User: The target is the beta-mannosidase Ig-fold domain-containing protein from Novipirellula artificiosorum, and the binder is an antibody Fv.
Target sequence: MDVHHRPTLKVMFVEDGIQISTDNFARQVTLEVPGGSGTVFEDNYFDLVPGTSRTIRLIHATKGNTVRVSAVSAEPVEVEIP
Starting design, heavy then light chain: VH: EVQLQQSGPELVKPGASVKMSCKASGYDFTEYSMHWVKQKPGQGLEWIGYIWPYDGETKYNEKFKGKATLTSDKSSSTAYMELSSLTSEDSAVYYCARKHGGLYWGQGTLVTVSA VL: DIVMTQSPATLSVTPGDRVSLSCRASQSIQNYLHWYRQKSHESPRLLIKYADELESGIPSRFSGSGSGSDFTLSINSVEPEDVGVYYCQNGPVSSLTFGSGTKLEIK

Structure prediction before any mutation:
Amino acid sequence: MDVHHRPTLKVMFVEDGIQISTDNFARQVTLEVPGGSGTVFEDNYFDLVPGTSRTIRLIHATKGNTVRVSAVSAEPVEVEIP
Amino acid sequence: EVQLQQSGPELVKPGASVKMSCKASGYDFTEYSMHWVKQKPGQGLEWIGYIWPYDGETKYNEKFKGKATLTSDKSSSTAYMELSSLTSEDSAVYYCARKHGGLYWGQGTLVTVSA
Amino acid sequence: DIVMTQSPATLSVTPGDRVSLSCRASQSIQNYLHWYRQKSHESPRLLIKYADELESGIPSRFSGSGSGSDFTLSINSVEPEDVGVYYCQNGPVSSLTFGSGTKLEIK
Repeated sequence: MDVHHRPTLKVMFVEDGIQISTDNFARQVTLEVPGGSGTVFEDNYFDLVPGTSRTIRLIHATKGNTVRVSAVSAEPVEVEIP
Repeated sequence: EVQLQQSGPELVKPGASVKMSCKASGYDFTEYSMHWVKQKPGQGLEWIGYIWPYDGETKYNEKFKGKATLTSDKSSSTAYMELSSLTSEDSAVYYCARKHGGLYWGQGTLVTVSA
Repeated sequence: DIVMTQSPATLSVTPGDRVSLSCRASQSIQNYLHWYRQKSHESPRLLIKYADELESGIPSRFSGSGSGSDFTLSINSVEPEDVGVYYCQNGPVSSLTFGSGTKLEIK
């Protein structure tokens, strides 16, 4: 882990949900839908190591809404629900 | 019908500040980010940043950090952009745009910086 | 940051021509690519979203294709009202980037 390198999150929607990976250790990866009620993520607030990825299913997703993905010291990444 | 009504043109002096508005109607103002875009005369489009009216979160293009400040007022469904320390390089049309997939644009606010 | 490269810079055509405008991203953006037309003295207007979805109210002569990093906007029969500058724009990333534009003009 490079303690001088802020993690950069890579986020994309795939068939099974939202896929998240990182180029450095990402602590406390957090998903939210700003302004959206009723959307539920099957998992949240997890750590992610380089070389791995997580795919998180969304329940009650509304096309066009934004998922904001953040982690400690990482720039948030926003992706729209297709 | 979704509408973004921007404030009128501004003629301002170098060194001053200007604050423009973007009033949204026809959708839930808090559910979508509001983006701001600069276009100098005869030139392309340059993304400034966004604000989420839901919680006030902002993100800026590095080029505009310290130049632009984005705010919003949920009760009036209005987003604001303030430009500080104006120079002739800030003369442009400034658009607000709601993001829902692509961008849906207001009519623009012309800012002219002149001595 | 992702760089969006549009070509050609200017395209002079005759009404009725089929034209194609290119947009390339410096890295994959999947299908998060949107197209706009800006007529003189107007704000940009959304034409195509998500690379190939025609926006409501846009004539069917417009179409989009591509995914990943190479995208094309096509007009199958150009009309005089299509004069303007066409921009591509990446999303959904936190920072949005526009291409430099392709000016479409009628001979």
Where on the target does this antibody sit?

Expert: It sits on a patch made of strand residues Met12, Phe13, Glu32, Gly64 to Thr66, Arg68 and Glu78 to Ile81, plus the loop residues Pro34 to Gly36, Lys63 and Pro82. Charges are mixed: Glu32, Glu78 and Glu80 are acidic, while Lys63 and Arg68 are basic. H: marks the antibody's heavy chain and L: its light chain, each numbered sequentially from its first residue; residues without a prefix are the target's. At the start, H:Tyr50 and H:Trp52 hydrogen-bond to Glu78, H:Asp55 pairs with Arg68 and H:Lys99 pairs with Glu80. Everything said here about structure or binding comes out of computed models; none of it has been measured.

User: The first edit is H:p.Ser33Ile, in CDR-H1. How does it compare with the starting design?

Expert: It is a far poorer predicted binder, so the starting design stays the running best. H:Ser33 makes no steady contact with the target, and the isoleucine variant gives no complex the model trusts. The contacts don't explain the drop. One inference is that a bulkier, greasy side chain disturbs its surroundings here.

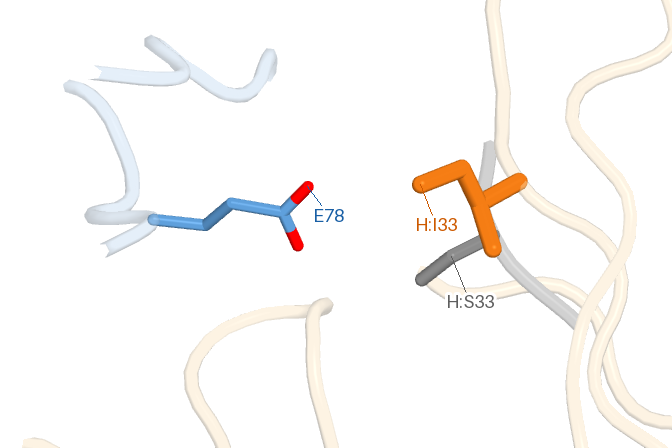
H:p.Ser33Ile near target Glu78, with the old side chain in gray, the new one in orange and the target in blue. Throughout, dashed lines are the polar contacts of just the one model drawn; only those that persist from model to model count as bonds in the text.

User: Next come two neighbours in CDR-H3, edited together: H:p.His100Lys and H:p.Gly101Arg. What does the pair do?

Expert: Predicted affinity is far higher, and both edits carry forward in a new running best. H:Lys100 packs against Gly64, as the histidine did. H:Arg101 adds packing on Lys63 and Gly64, while the backbone at 101 keeps its hydrogen bond to Glu80. Nearby, L:Tyr32 now packs on Val79 and L:Tyr50 on Pro82, although L:Glu53 loses its salt bridge with Lys63. Glycine has no side chain to offer, so the added contact surface at 101 probably helps, but this step cannot divide the credit between the two edits.

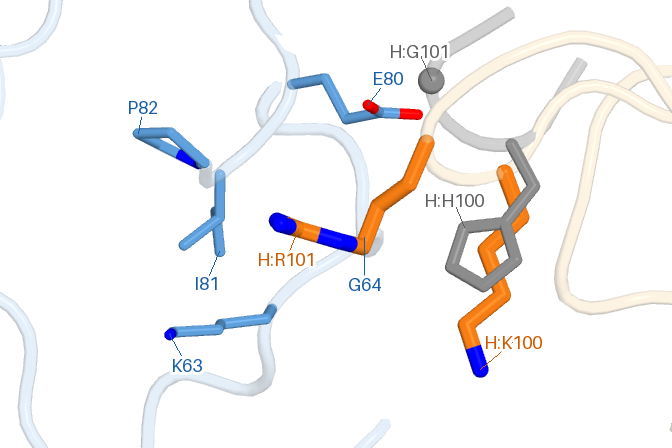
H:p.Gly101Arg and H:p.His100Lys beside target Lys63, Gly64, Glu80, Ile81 and Pro82.

User: Now one edit in CDR-H2 and one in CDR-L3: H:p.Tyr54Ile with L:p.Ser94Arg. What happens?

Expert: This pair is a far poorer predicted binder than the running best, which stands. H:Tyr54 had packed on Pro34 and Gly35, and L:Ser94 had made only marginal contact with Glu78. With both changed, the model finds no arrangement it trusts, so there are no new contacts to read. Losing the aromatic ring beside Pro34 may matter, but the arginine could be equally to blame.

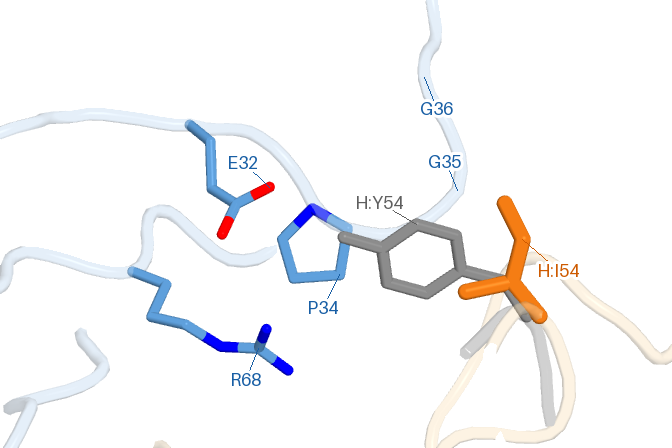
H:p.Tyr54Ile, laid onto the earlier design's pose, with target Glu32, Pro34, Gly35, Gly36 and Arg68.

User: Back to CDR-H3, with a single edit, H:p.Arg101Leu. Does the charge at 101 matter?

Expert: Apparently not much: predicted affinity is about the same, and the running best keeps its arginine. The leucine gives up the packing on Lys63 and Gly64 but packs on Glu80, and the backbone hydrogen bond to Glu80 survives. L:Glu53 regains its salt bridge with Lys63, while L:Tyr50 loses its hydrogen bond to Glu80. These gains and losses may roughly cancel.

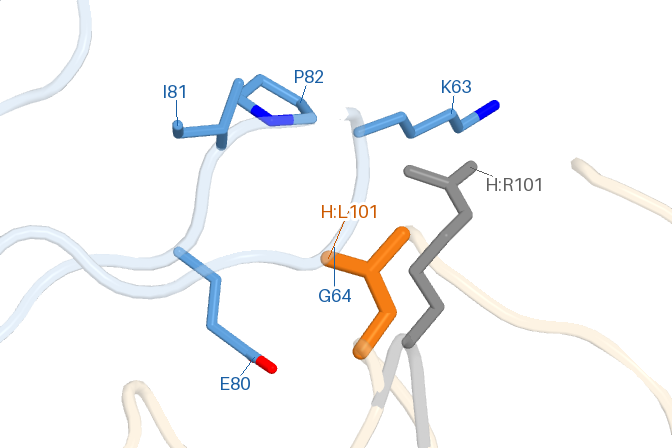
H:p.Arg101Leu beside target Lys63, Gly64, Glu80, Ile81 and Pro82.

User: The next step joins H:p.Glu57Leu in CDR-H2 to L:p.Tyr50Met in CDR-L2. How does it fare?

Expert: It is a better predicted binder, and both edits join the running best. H:Glu57 had scarcely met Arg68, whereas H:Leu57 packs on it. L:Tyr50 had hydrogen-bonded to Glu80 and packed on Pro82; L:Met50 holds no steady contact. H:Lys99 also gains packing on Glu80. The leucine may be resting on the carbon portion of the arginine side chain, which would make it the likelier source of the gain, but neither edit is tested alone.

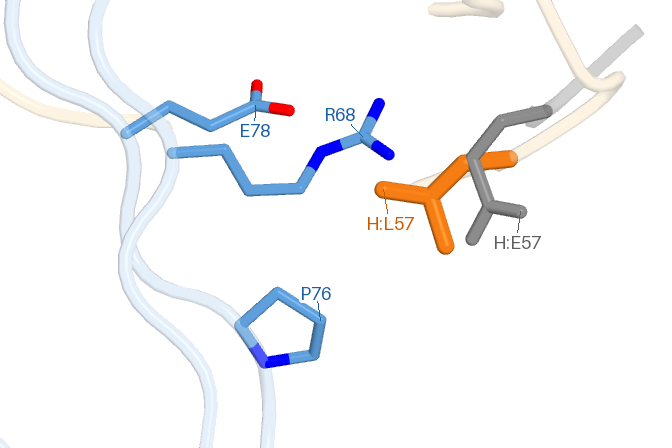
H:p.Glu57Leu with target Arg68, Pro76 and Glu78.

User: What about H:p.Glu31Trp in CDR-H1 together with H:p.Tyr50Asn in CDR-H2?

Expert: Predicted affinity is lower, so neither edit is kept. H:Trp31 looks productive by itself: it trades packing on Lys63 for packing on Gly35, Gly36 and Asn65, and its side chain hydrogen-bonds to the backbone of Gly35. H:Asn50, however, has no steady contact, where H:Tyr50 had hydrogen-bonded to Glu78. Asparagine is much smaller and may simply fall short. That loss probably outweighs the tryptophan's contacts, though the pair leaves this open.

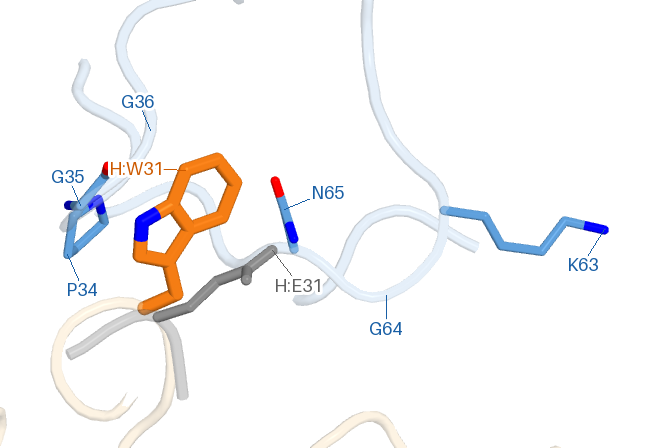
H:p.Glu31Trp with target Pro34, Gly35, Gly36, Lys63, Gly64 and Asn65.

User: Then H:p.Asp55Phe in CDR-H2, paired with L:p.Ser94Ala in CDR-L3?

Expert: A far poorer predicted binder, and the running best is unchanged. Before the edits, H:Asp55 formed a salt bridge with Arg68, and the side chain of L:Ser94 hydrogen-bonded to the backbone of Glu78. Neither phenylalanine nor alanine can make those polar contacts, and the model settles on no reliable complex. Which loss weighs more cannot be told from this step.

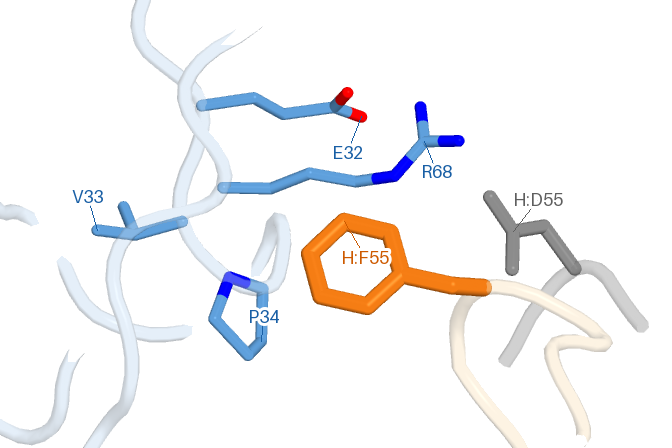
H:p.Asp55Phe with target Glu32, Val33, Pro34 and Arg68.

User: Two aromatic edits follow: H:p.Trp52Tyr in CDR-H2 and H:p.Arg101Phe in CDR-H3. What is the result?

Expert: Together they make a poorer predicted binder, and the running best stays put. H:Trp52 had packed on Pro34, Thr66 and Glu78 and hydrogen-bonded to Glu78; H:Tyr52 keeps only Pro34. H:Phe101 packs widely, on Lys63, Gly64, Glu80, Ile81 and Pro82, and keeps the backbone hydrogen bond to Glu80, but it loses the arginine side chain's hydrogen bond to the backbone of Ile81. The smaller ring at 52 probably covers too little, though the phenylalanine may share the blame.

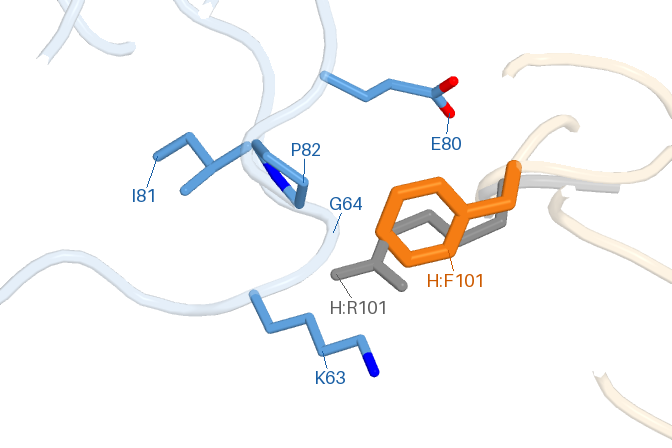
H:p.Arg101Phe beside target Lys63, Gly64, Glu80, Ile81 and Pro82.

User: H:p.Asp55Trp is tried by itself. Can a large aromatic side chain serve at 55?

Expert: Not according to the model: predicted affinity is far lower, and H:Asp55 remains. The tryptophan does pack on Glu32, Val33, Pro34 and Arg68, and H:Tyr54 gains a hydrogen bond to the backbone of Gly35. But the salt bridge with Arg68 is gone, H:Tyr50 and H:Trp52 both lose their hydrogen bonds to Glu78, and H:Trp52 no longer packs there. With only one edit made, the drop belongs to position 55. The likely reason is that packing does not replace the lost charge pairing.

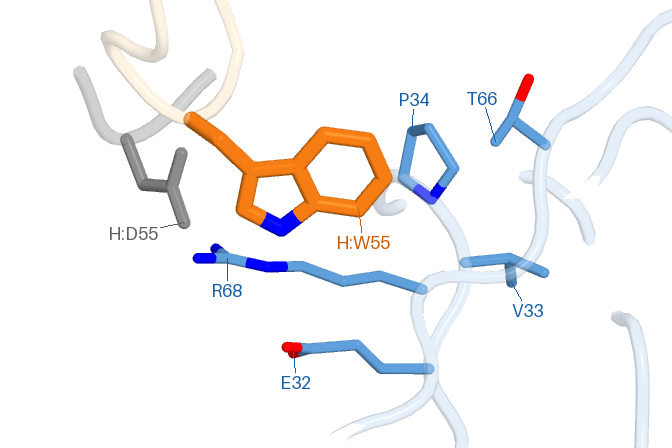
H:p.Asp55Trp with target Glu32, Val33, Pro34, Thr66 and Arg68.

User: Next, H:p.Thr30Val in CDR-H1 with H:p.Lys99Glu in CDR-H3?

Expert: Much the poorer predicted binder of the two, so the running best holds. H:Thr30 had only grazed Pro34 and Gly35, while H:Lys99 had packed on Glu80 and formed a salt bridge with it. No trusted complex emerges for the variant. Placing glutamate opposite Glu80 would set like charges against each other, which makes H:Lys99Glu the likelier culprit, though not a proven one.

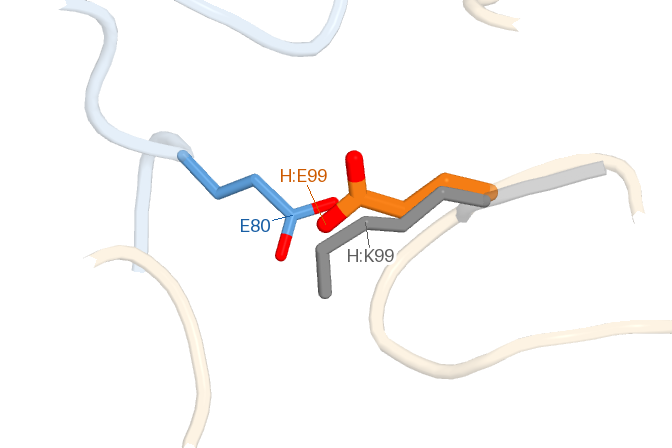
H:p.Lys99Glu, laid onto the earlier design's pose, with target Glu80.

User: And H:p.Lys100Tyr in CDR-H3 alongside L:p.Ser94Lys in CDR-L3?

Expert: Predicted affinity falls a long way, and both edits are dropped. H:Lys100 had touched Glu80 only lightly, and H:Tyr100 has no steady contact. L:Lys94 has none either, so the serine side chain's hydrogen bond to the backbone of Glu78 is lost. That loss may contribute, but the contacts don't account for so large a fall, and the two edits can't be separated.

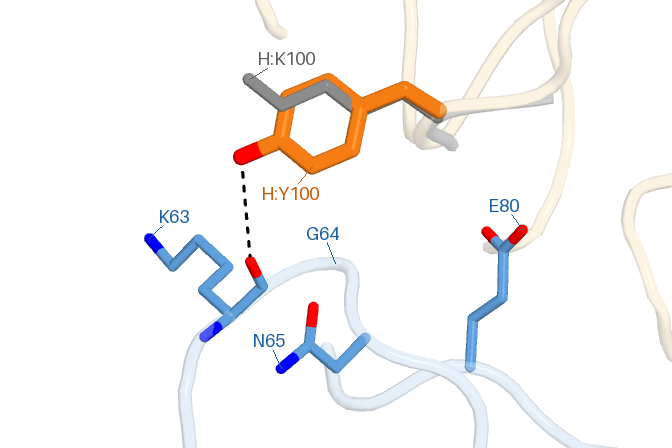
H:p.Lys100Tyr with target Lys63, Gly64, Asn65 and Glu80.

User: What if L:Ser94 changes alone, as L:p.Ser94Thr?

Expert: No real change: it is predicted to bind about as well as the running best, which keeps its serine. Threonine's side chain makes the same hydrogen bond to the backbone of Glu78. Both residues carry a hydroxyl group, which probably explains why they are interchangeable here.

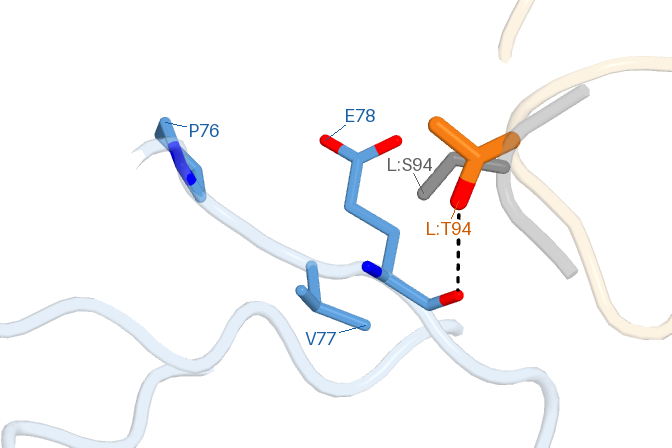
L:p.Ser94Thr with target Pro76, Val77 and Glu78.

User: Now H:p.Glu31Asp in CDR-H1 and H:p.Asp55Ile in CDR-H2, made together?

Expert: The pair is a far poorer predicted binder, and the running best is retained. H:Glu31 had packed on Lys63 and H:Asp55 had paired with Arg68; the variant yields no dependable complex. Isoleucine has no charge to offer Arg68. Since H:p.Asp55Trp fails comparably by itself in the predictions, position 55 is the likelier cause, but the shorter acid at 31 is not cleared.

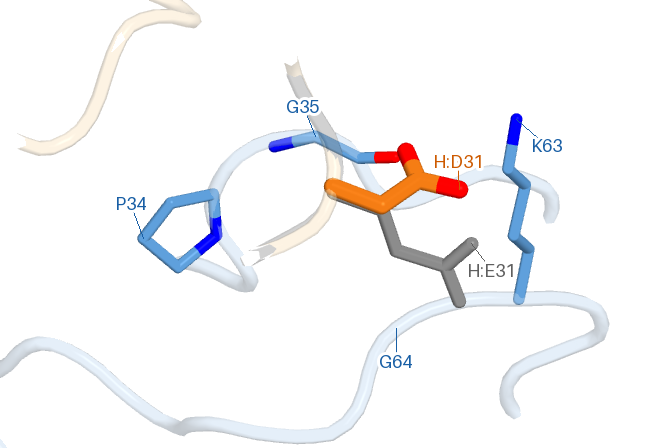
H:p.Glu31Asp, laid onto the earlier design's pose, with target Pro34, Gly35, Lys63 and Gly64.

User: H:p.Tyr54Gln is a single edit in CDR-H2. How does glutamine do there?

Expert: It is a poorer predicted binder, so H:Tyr54 stays in the running best. The tyrosine packs on both Pro34 and Gly35; the glutamine keeps only Gly35. An aromatic ring probably suits the proline better than a polar, flexible chain does.

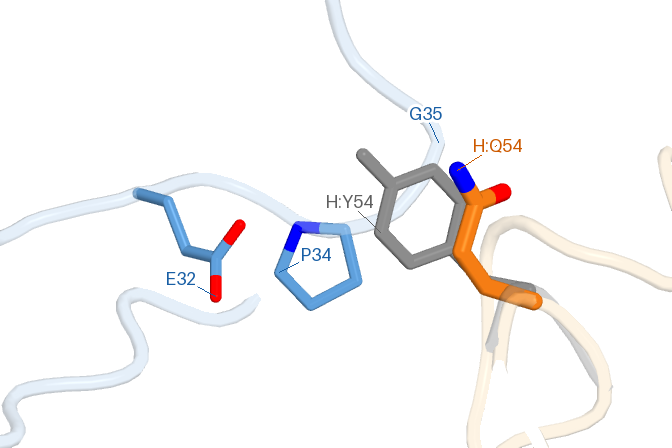
H:p.Tyr54Gln with target Glu32, Pro34 and Gly35.

User: Position 101 in CDR-H3 comes up again, alone, as H:p.Arg101His. What does histidine do?

Expert: Predicted affinity is higher, and H:His101 enters the running best. The arginine had packed on Pro82; the histidine packs there and on Lys63, Gly64 and Glu80 too. It keeps both the backbone hydrogen bond to Glu80 and the side-chain hydrogen bond to the backbone of Ile81, and L:Glu53 regains its salt bridge with Lys63. Histidine is both aromatic and polar, so it can plausibly pack and hydrogen-bond at once.

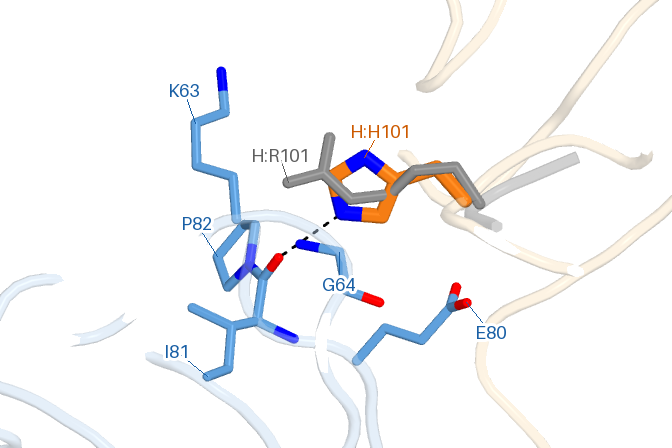
H:p.Arg101His beside target Lys63, Gly64, Glu80, Ile81 and Pro82.

User: That is the last edit. Which design stands at the end?

Expert: The overall best is the starting design with H:p.His100Lys, H:p.Gly101His, H:p.Glu57Leu and L:p.Tyr50Met. It is a far better predicted binder than the start, and its modelled interface is confident; whether it truly binds is unknown.
Final design, heavy then light chain: VH: EVQLQQSGPELVKPGASVKMSCKASGYDFTEYSMHWVKQKPGQGLEWIGYIWPYDGLTKYNEKFKGKATLTSDKSSSTAYMELSSLTSEDSAVYYCARKKHGLYWGQGTLVTVSA VL: DIVMTQSPATLSVTPGDRVSLSCRASQSIQNYLHWYRQKSHESPRLLIKMADELESGIPSRFSGSGSGSDFTLSINSVEPEDVGVYYCQNGPVSSLTFGSGTKLEIK

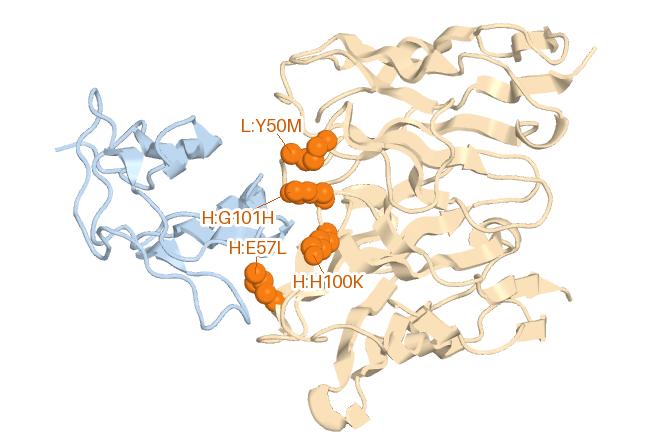
The whole final complex, with the target in pale blue, the binder in pale orange and the side chains that differ from the start as orange spheres.

User: So what does this target want from a binder?

Expert: The predictions favor a heavy chain that matches both charge and shape. At H:55, keep an acid for Arg68: tryptophan alone costs a great deal, and phenylalanine and isoleucine appear only in pairs that do as badly. At H:54, keep an aromatic ring against Pro34 and Gly35. H:Trp52 and H:Tyr50 both reach Glu78, and smaller replacements come out worse, though only in paired edits. At H:99, a basic residue suits Glu80, and an acid is best avoided.

At H:101, a side chain that both packs and hydrogen-bonds looks best: histidine beats arginine, and leucine merely equals arginine. Lysine at H:100 and leucine at H:57 arrive in successful pairs, so their own shares are uncertain. On the light chain, L:94 favors a small hydroxyl residue, serine or threonine, facing the backbone of Glu78; alanine, arginine and lysine occur only in poor pairs. Finally, avoid isoleucine at H:33: a position without steady target contact can still be costly to change.